# Editing a nanobody against a Leptospira anti-sigma factor antagonist

The target, an anti-sigma factor antagonist from Leptospira: MLIRSEIRENHIVLTVLEDILMDNSRDFHSEFEESMKTGNPEIISFFLGKVKFIDSSGIGIIIKVRNQVREKNGIVNIFGLNKSLNSVFRLSGLDKIVNLYTSEEFLSKYPIFQEFVDQNSK

The starting nanobody: QVQLVESGGGVVQPGRSLRLSCAASGFSVRDNAIGWYRQAPGKQRELVASIGTFLGFINYADSVKGRFTISRDNSKNTMYLQMNSLKPEDTAVYYCATTLTGRGVLKVYWGQGTQVTVSS

A model of the two together, with the target as the first chain:
């Protein structure tokens, strides 16, 4: 199990439970697609607070997922990155195609997830 | 061995220009994401400009857009930051950076930094 989902209104939060690497990128994508089968969320937010590392395959799968969401006029957010991963994402240019938030910024924009952030923040 | 060596910092008056250089060894500036960060006293290190490896995006912080230009010279394996119309708020230590695979995962590698001081 790589993704756990929570839905509030039209917004789904997908908690990523493991690092996103070549070995699991196909399974990650499959679990993402399964998560999208219920409801019709317009805002898709990945919580990466448990993710320490990513490789180039992991970056590629995030781009693929973002393109799928954009085809349905959806929004992709990523929040909870540690400082090292935030630097990787920003230097790689991912911040131009998805919204990157700290957990505090995410909560400021989406307060309906206050309890989620409190329980998963570190 | 990966090495990033910044040069070109100094003390300048507001409105003047500086060009920072970063000589790279142990990796190719053509093939990897490259960028410049800065850190002002008492502040967190922030991205100033970058050239990404996927999608080819060039990115600038809002505070420097239109004034700063990132570039690279692949034949010299060197990246540059042209800084025009400098302001006192640009005062910081400037670091060049790249992403590389380290131990199977992506990591950011940093230079030692070069001081830029803009004072009236």
């Amino acid at each position: 199990m790589l993704i756990r989902s929570e839905i509030r209104e039209n917004h789904i939060v997908l908690t990523v439970l493991e690092d996103i690497l070549m070995d699991n990128s196909r399974d990650f994508h499959s679990e993402f697609e399964e998560s999208m089968k219920t409801g019709n969320p317009e805002i898709i937010s990945f919580f990466l607070g448990k993710v320490k590392f990513i490789d180039s395959s992991g970056i590629g799968i995030i781009i693929k997922v973002r393109n799928q969401v954009r085809e349905k006029n959806g929004i992709v957010n990523i929040f909870g990155l540690n400082k090292s991963l935030n630097s990787v994402f920003r230097l790689s240019g991912l911040d131009k195609i998805v919204n990157l938030y700290t957990s505090e910024e995410f909560l400021s924009k989406y307060p309906i997830f206050q309890e989620f952030v409190d329980q998963n923040s570190k | 061995q990966v090495q990033l060596v910044e040069s070109g910092g100094g003390v300048v008056q507001p409105g003047r220009s500086l060009r920072l250089s970063c000589a790279a060894s142990g990796f190719s500036v053509r093939d990897n994401a490259i960028g410049w960060y800065r850190q002002a006293p008492g502040k967190q290190r922030e991205l100033v400009a970058s050239i990404g490896t996927f999608l080819g995006f060039i990115n600038y912080a809002d505070s420097v857009k239109g004034r700063f230009t990132i570039s690279r010279d692949n034949s010299k394996n060197t990246m540059y930051l042209q800084m025009n119309s400098l302001k006192p708020e640009d005062t910081a230590v400037y670091y060049c950076a790249t992403t590389l695979t380290g131990r199977g995962v992506l990591k950011v590698y940093w230079g030692q930094g070069t001081q830029v001081t803009v004072s009236s």

The target site combines helical residues, including Ile59, Ile63, Val88, Leu91, Ser92 and Ile97, with a loop containing Phe53, Ile54 and Asp55. Much of it is hydrophobic, though Asp55, Arg90, Asp95 and Lys96 add charge.

All structures and binding changes here are computational predictions, not experimental observations. Numbering runs sequentially along each chain, without an antibody scheme. Each step edits the parent, meaning the best nanobody so far.

## Step 1: Gly52Tyr

Problem: Binder Gly52, in CDR2, only grazes target Leu91 and Ser92. What does tyrosine do here?

Solution: Predicted affinity is lower, so the parent stays. The variant cannot be placed reliably on the target, which leaves crowding by the ring as only a guess.

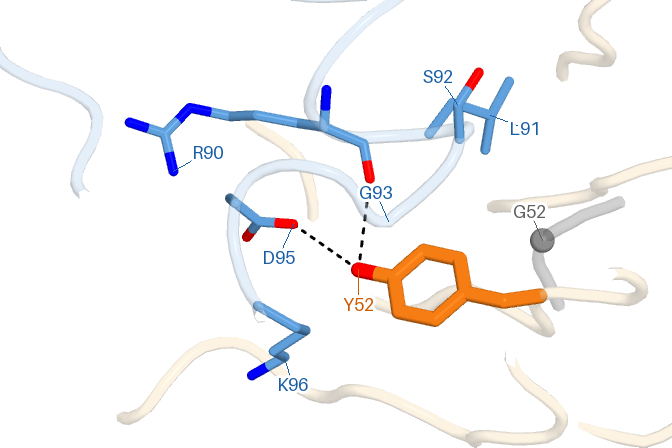
Gly52Tyr, with the old residue gray, the new one orange, and target Arg90, Leu91, Ser92, Gly93, Asp95 and Lys96 blue. The close-ups each come from a single predicted structure, whose polar contacts are dashed; a bond that most other predictions lack is treated as absent in the text.

## Step 2: Ala33Trp

Problem: Binder Ala33, in CDR1, rests against target Leu91. How does tryptophan compare?

Solution: Computed binding goes down sharply, and alanine stays. The pose is again uncertain, but a spot that suits a methyl group may be too tight for an indole.

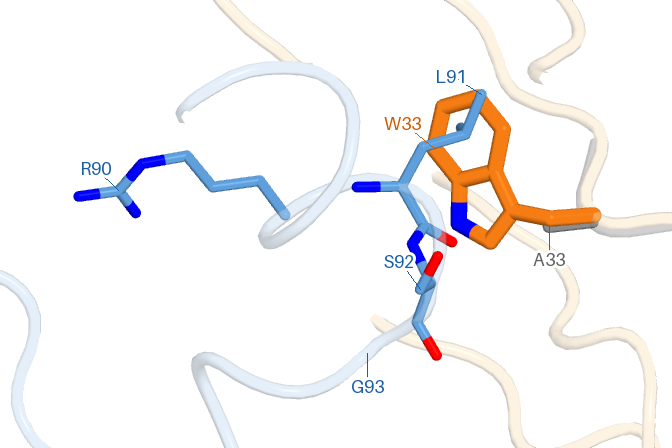
Ala33Trp laid onto the parent's pose, with target Arg90, Leu91, Ser92 and Gly93.

## Step 3: Gly52Ala

Problem: Binder Gly52 still skims target Leu91 and Ser92. What follows when it becomes alanine?

Solution: Predicted affinity is much higher, and this variant becomes the parent. Ala52 settles against target Ser92, while binder Phe54 leaves that residue and binder Leu55 leaves target Ile97. A methyl may fill a gap too small for tyrosine, or steady a loop that glycine leaves flexible.

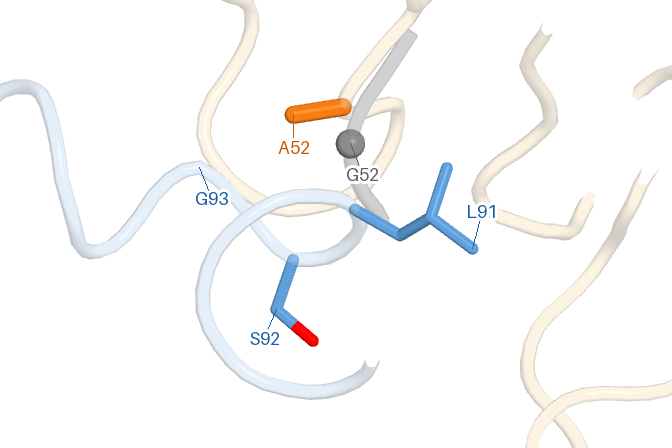
Gly52Ala beside target Leu91, Ser92 and Gly93.

## Step 4: Thr98Ile and Leu106Tyr

Problem: In CDR3, binder Thr98 grazes target Leu91. Binder Leu106 contacts target Asp55, Ile59 and Val88, and shares a backbone hydrogen bond with target Ile54. What do isoleucine at 98 and tyrosine at 106 do?

Solution: The pair is predicted to destabilize the complex greatly and is dropped. Ile98 stays marginal, while Tyr106 retains leucine's interactions and adds packing with target Ile54 and Ser56. The contacts do not explain the loss, and neither edit is tested alone.

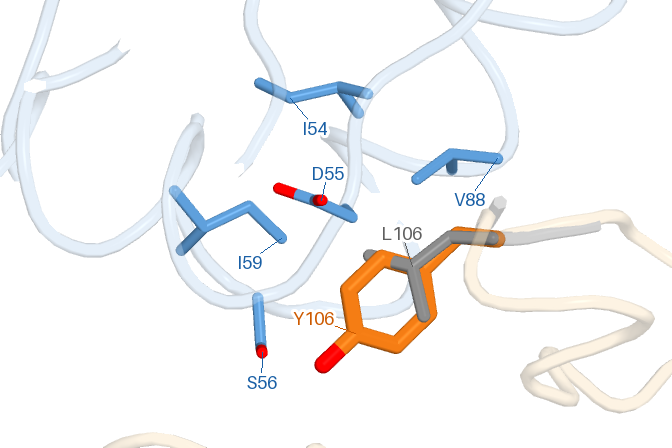
Leu106Tyr among target Ile54, Asp55, Ser56, Ile59 and Val88.

## Step 5: Phe57Gln and Ile58Trp

Problem: In CDR2, binder Phe57 lies against target Lys96 and Ile97, while binder Ile58 has no lasting contact with the target. How do glutamine at 57 and tryptophan at 58 fare?

Solution: Computed binding goes down, and the parent stands. Neither new residue engages the target. Binder Phe54 regains target Ser92, but binder Leu55 loses target Leu94. Losing the ring's nonpolar packing is a plausible cause, though Trp58 may contribute.

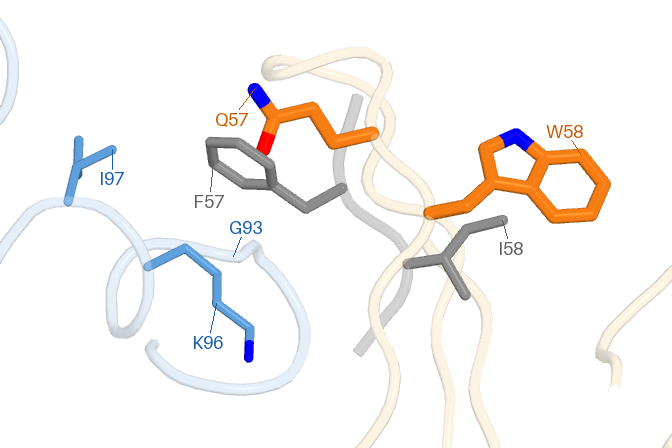
Phe57Gln and Ile58Trp with target Gly93, Lys96 and Ile97.

## Step 6: Phe54Tyr and Lys107Gln

Problem: In this parent, CDR2 Phe54 makes no consistent target contact, and CDR3 Lys107 only brushes target Val88. What happens with tyrosine at 54 and glutamine at 107?

Solution: The pair is predicted to stabilize the complex, and both edits carry forward. Tyr54 meets target Ile63 and Ile97 and forms a backbone hydrogen bond with target Ser92, while Gln107 stays peripheral. Binder Thr53 gains a backbone bond to target Leu91 and packing against Ser92. Binder Ala52 loses target Ser92, and binder Leu55 loses target Gly93 and Leu94. CDR2 seems to reseat itself favorably, although the credit cannot be divided between the edits.

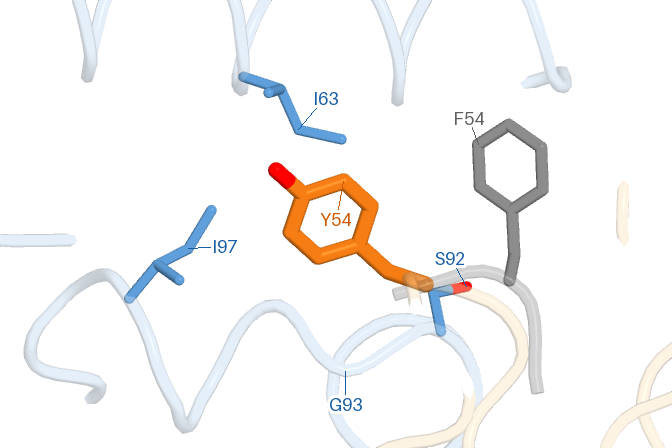
Phe54Tyr with target Ile63, Ser92, Gly93 and Ile97.

## Step 7: Val105Met

Problem: Binder Val105, in CDR3, sits against target Phe53. What is the effect of the longer methionine?

Solution: Predicted affinity is far lower, so valine stays. Met105 reaches target Leu21 as well as Phe53, but binder Thr53 and Tyr54 lose their backbone bonds to the target. The extra length may shift the whole nanobody at CDR2's expense.

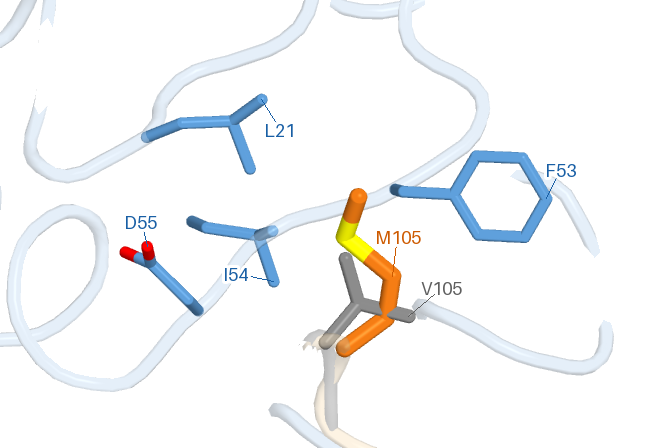
Val105Met near target Leu21, Phe53, Ile54 and Asp55.

## Step 8: Tyr54Ile and Val108Ser

Problem: Binder Tyr54 contacts target Ile63 and Ile97 and bonds to the Ser92 backbone. Binder Val108, in CDR3, covers target Ser87, Val88 and Leu91. What do isoleucine at 54 and serine at 108 bring?

Solution: Computed binding goes down steeply, and neither edit is kept. Binder Ile54 disengages, Ser108 only skims the helix, and both CDR2 backbone bonds vanish. Binder Ala52 and Leu55 regain their earlier contacts. Lost hydrophobic packing at either edited position could account for the result.

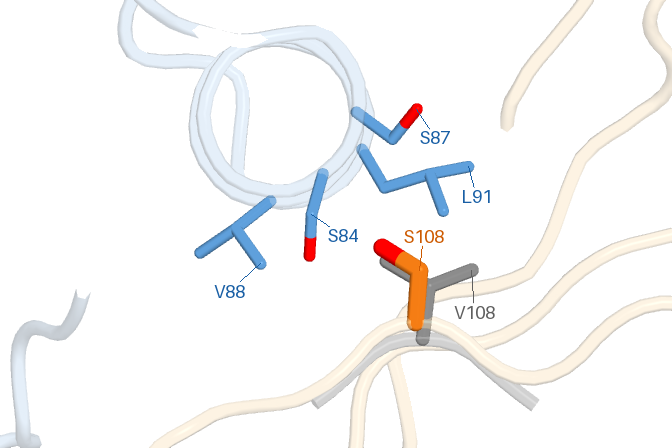
Val108Ser facing target Ser84, Ser87, Val88 and Leu91.

## Step 9: Thr53Ile

Problem: Binder Thr53 touches target Ser92 and bonds, backbone to backbone, with Leu91. How does isoleucine, also branched but nonpolar, perform?

Solution: The edit is predicted to destabilize the complex strongly, so threonine remains. Ile53 loses both interactions. Binder Tyr54 loses its backbone bond too, trading target Ile63 and Ile97 for packing with Ser56, Ile59 and Ser92. A larger side chain without a hydroxyl probably disturbs the loop shape that these bonds require.

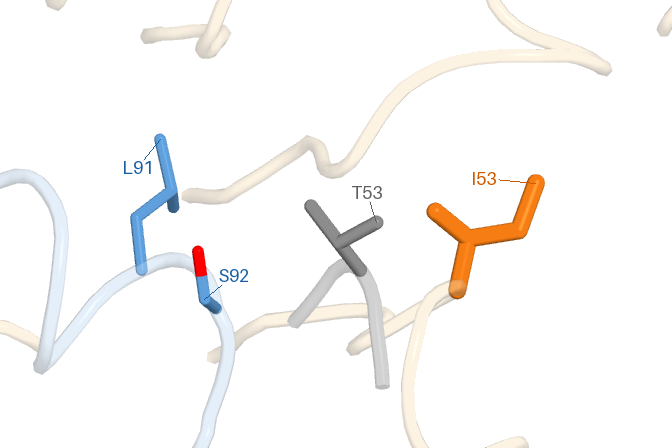
Thr53Ile next to target Leu91 and Ser92.

## Step 10: Asn59Tyr and Thr98Trp

Problem: Binder Asn59, in the framework, hydrogen-bonds to target Asp95, and binder Thr98 lightly brushes target Leu91. What results from tyrosine at 59 and tryptophan at 98?

Solution: Predicted affinity is much lower, and the parent is unchanged. Tyr59 leans on target Lys96 without the Asp95 bond, and Trp98 remains marginal. Some packing appears elsewhere, but binder Tyr37 and Thr53 lose their interactions with target Leu91. The missing hydrogen bonds or the bulk of either ring could be responsible.

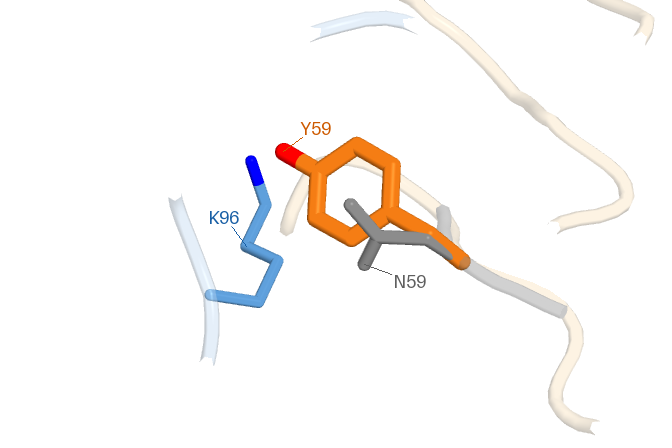
Asn59Tyr with target Lys96, the parent laid onto the new pose.

## Step 11: Thr99Val

Problem: Binder Thr99, in CDR3, contacts target Leu91. What happens when valine replaces its hydroxyl with a methyl?

Solution: Computed binding goes up, making this the new parent. Val99 touches both target Val88 and Leu91, and binder Phe57 picks up contact with target Ile97. A nonpolar side chain of nearly the same shape likely suits this hydrophobic patch better.

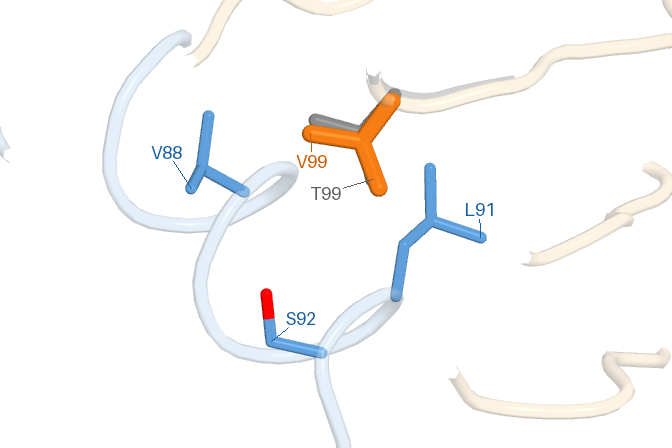
Thr99Val with target Val88, Leu91 and Ser92.

## Step 12: Val105Pro and Val108Ile

Problem: Binder Val105 meets target Phe53, and binder Val108 meets target Ser87, Val88 and Leu91. How do proline at 105 and isoleucine at 108 compare?

Solution: With these edits predicted affinity is far lower, and both valines stay. Pro105 still touches target Phe53, whereas Ile108 keeps target Ser87 and Leu91 but loses Val88. Proline may constrain the loop awkwardly, or isoleucine may fit the helix poorly.

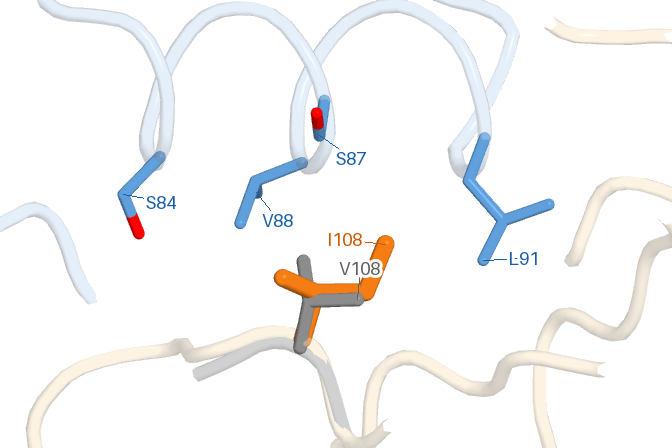
Val108Ile facing target Ser84, Ser87, Val88 and Leu91.

## Step 13: Thr53Ser and Val105Pro

Problem: Binder Thr53 bonds to the backbone of target Leu91 and touches Ser92, while binder Val105 meets target Phe53. What does serine at 53 do together with proline at 105?

Solution: Computed binding goes down, so the parent is retained. The contacts are unchanged and offer no explanation. The loss is smaller than in step 12, which shares the proline, suggesting that Thr53Ser is easier to accommodate than Val108Ile. Proline's own effect remains unknown.

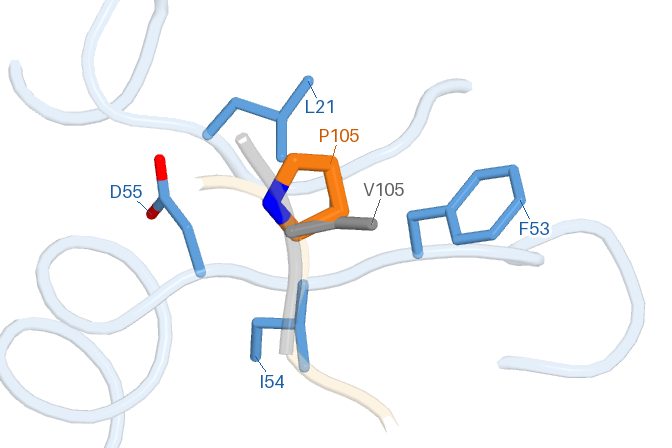
Val105Pro near target Leu21, Phe53, Ile54 and Asp55.

## Step 14: Asn59Asp

Problem: Binder Asn59 hydrogen-bonds to target Asp95 and rests against Lys96. What does the negative charge of aspartate do?

Solution: Predicted affinity is essentially unchanged, and asparagine stays. Asp59 keeps the packing and forms a salt bridge with target Lys96, but it loses the hydrogen bond and sits near the negative target Asp95. Gain and cost plausibly cancel.

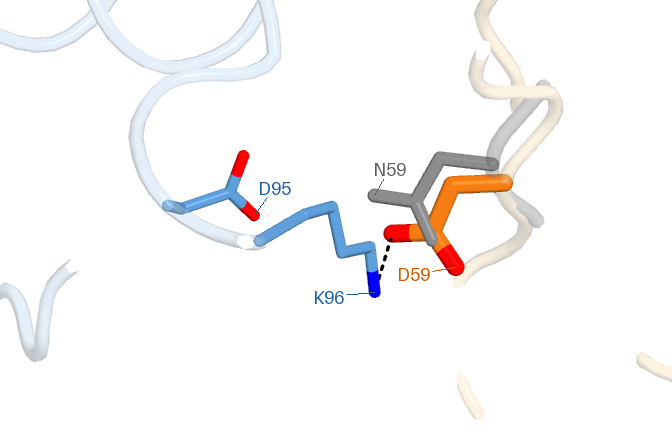
Asn59Asp with target Asp95 and Lys96.

## Step 15: Phe57Lys

Problem: Binder Phe57 lies against target Lys96 and Ile97. How does lysine fare in its place?

Solution: Lysine is predicted to destabilize the complex severely and is not kept. Lys57 holds neither contact. As with glutamine in step 5, the ring's packing is lost, and here the edit stands alone. Repulsion from target Lys96 may add to the cost.

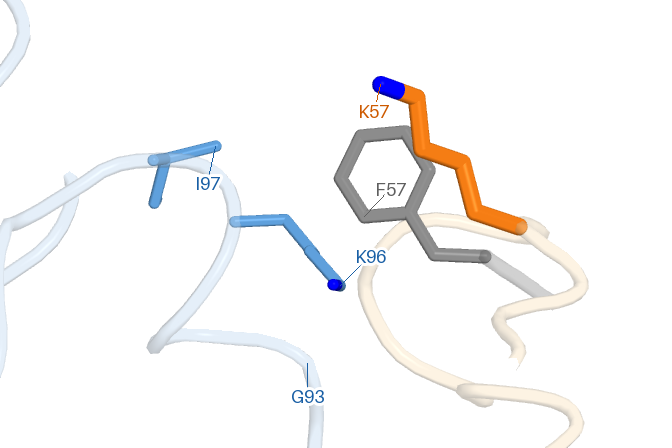
Phe57Lys with target Gly93, Lys96 and Ile97.

## The design with Gly52Ala, Phe54Tyr, Thr99Val and Lys107Gln

The best design is the one from step 11. Its predicted affinity is much higher than that of the start, and its interface is modelled with confidence.

Its sequence: QVQLVESGGGVVQPGRSLRLSCAASGFSVRDNAIGWYRQAPGKQRELVASIATYLGFINYADSVKGRFTISRDNSKNTMYLQMNSLKPEDTAVYYCATVLTGRGVLQVYWGQGTQVTVSS

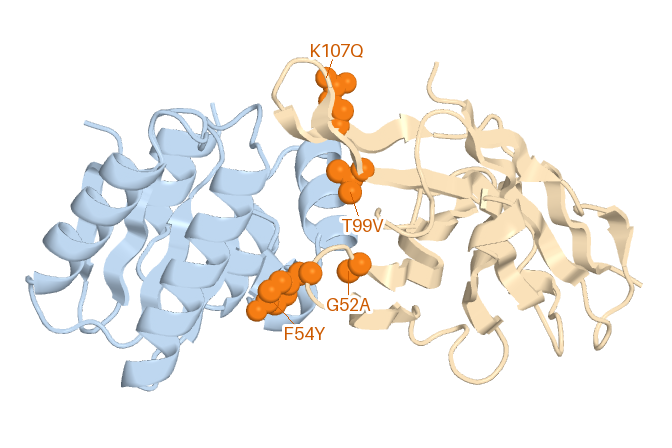
The final complex, with the target pale blue, the binder pale orange and the side chains that differ from the start as orange spheres.

## What this target wants from a binder

The predictions favor closely fitted hydrophobic cover for target Val88 and Leu91, supplied by binder Ala33, Tyr37, Val99, Leu106 and Val108. Valine is preferred to threonine at 99. At the target's loop, binder Val105 meets target Phe53, and binder Leu106 bonds to the backbone of target Ile54.

In CDR2, the predictions favor alanine at 52, threonine at 53 and, with less certain credit, tyrosine at 54. This arrangement lets the backbone bond to target Leu91 and Ser92. Binder position 57 does best with phenylalanine against target Lys96 and Ile97, while 59 accepts asparagine or aspartate.

The single edits to avoid on the binder are large rings at 33 or 52, isoleucine at 53, lysine at 57 and methionine at 105. Larger residues at 58, 59, 98 or 106, glutamine at 57, isoleucine at 54, proline at 105, and serine or isoleucine at 108 are suspect, but are tested only in pairs. Overall, computed binding rewards small changes that fit the site, and added bulk can lower it even while touching more of the target.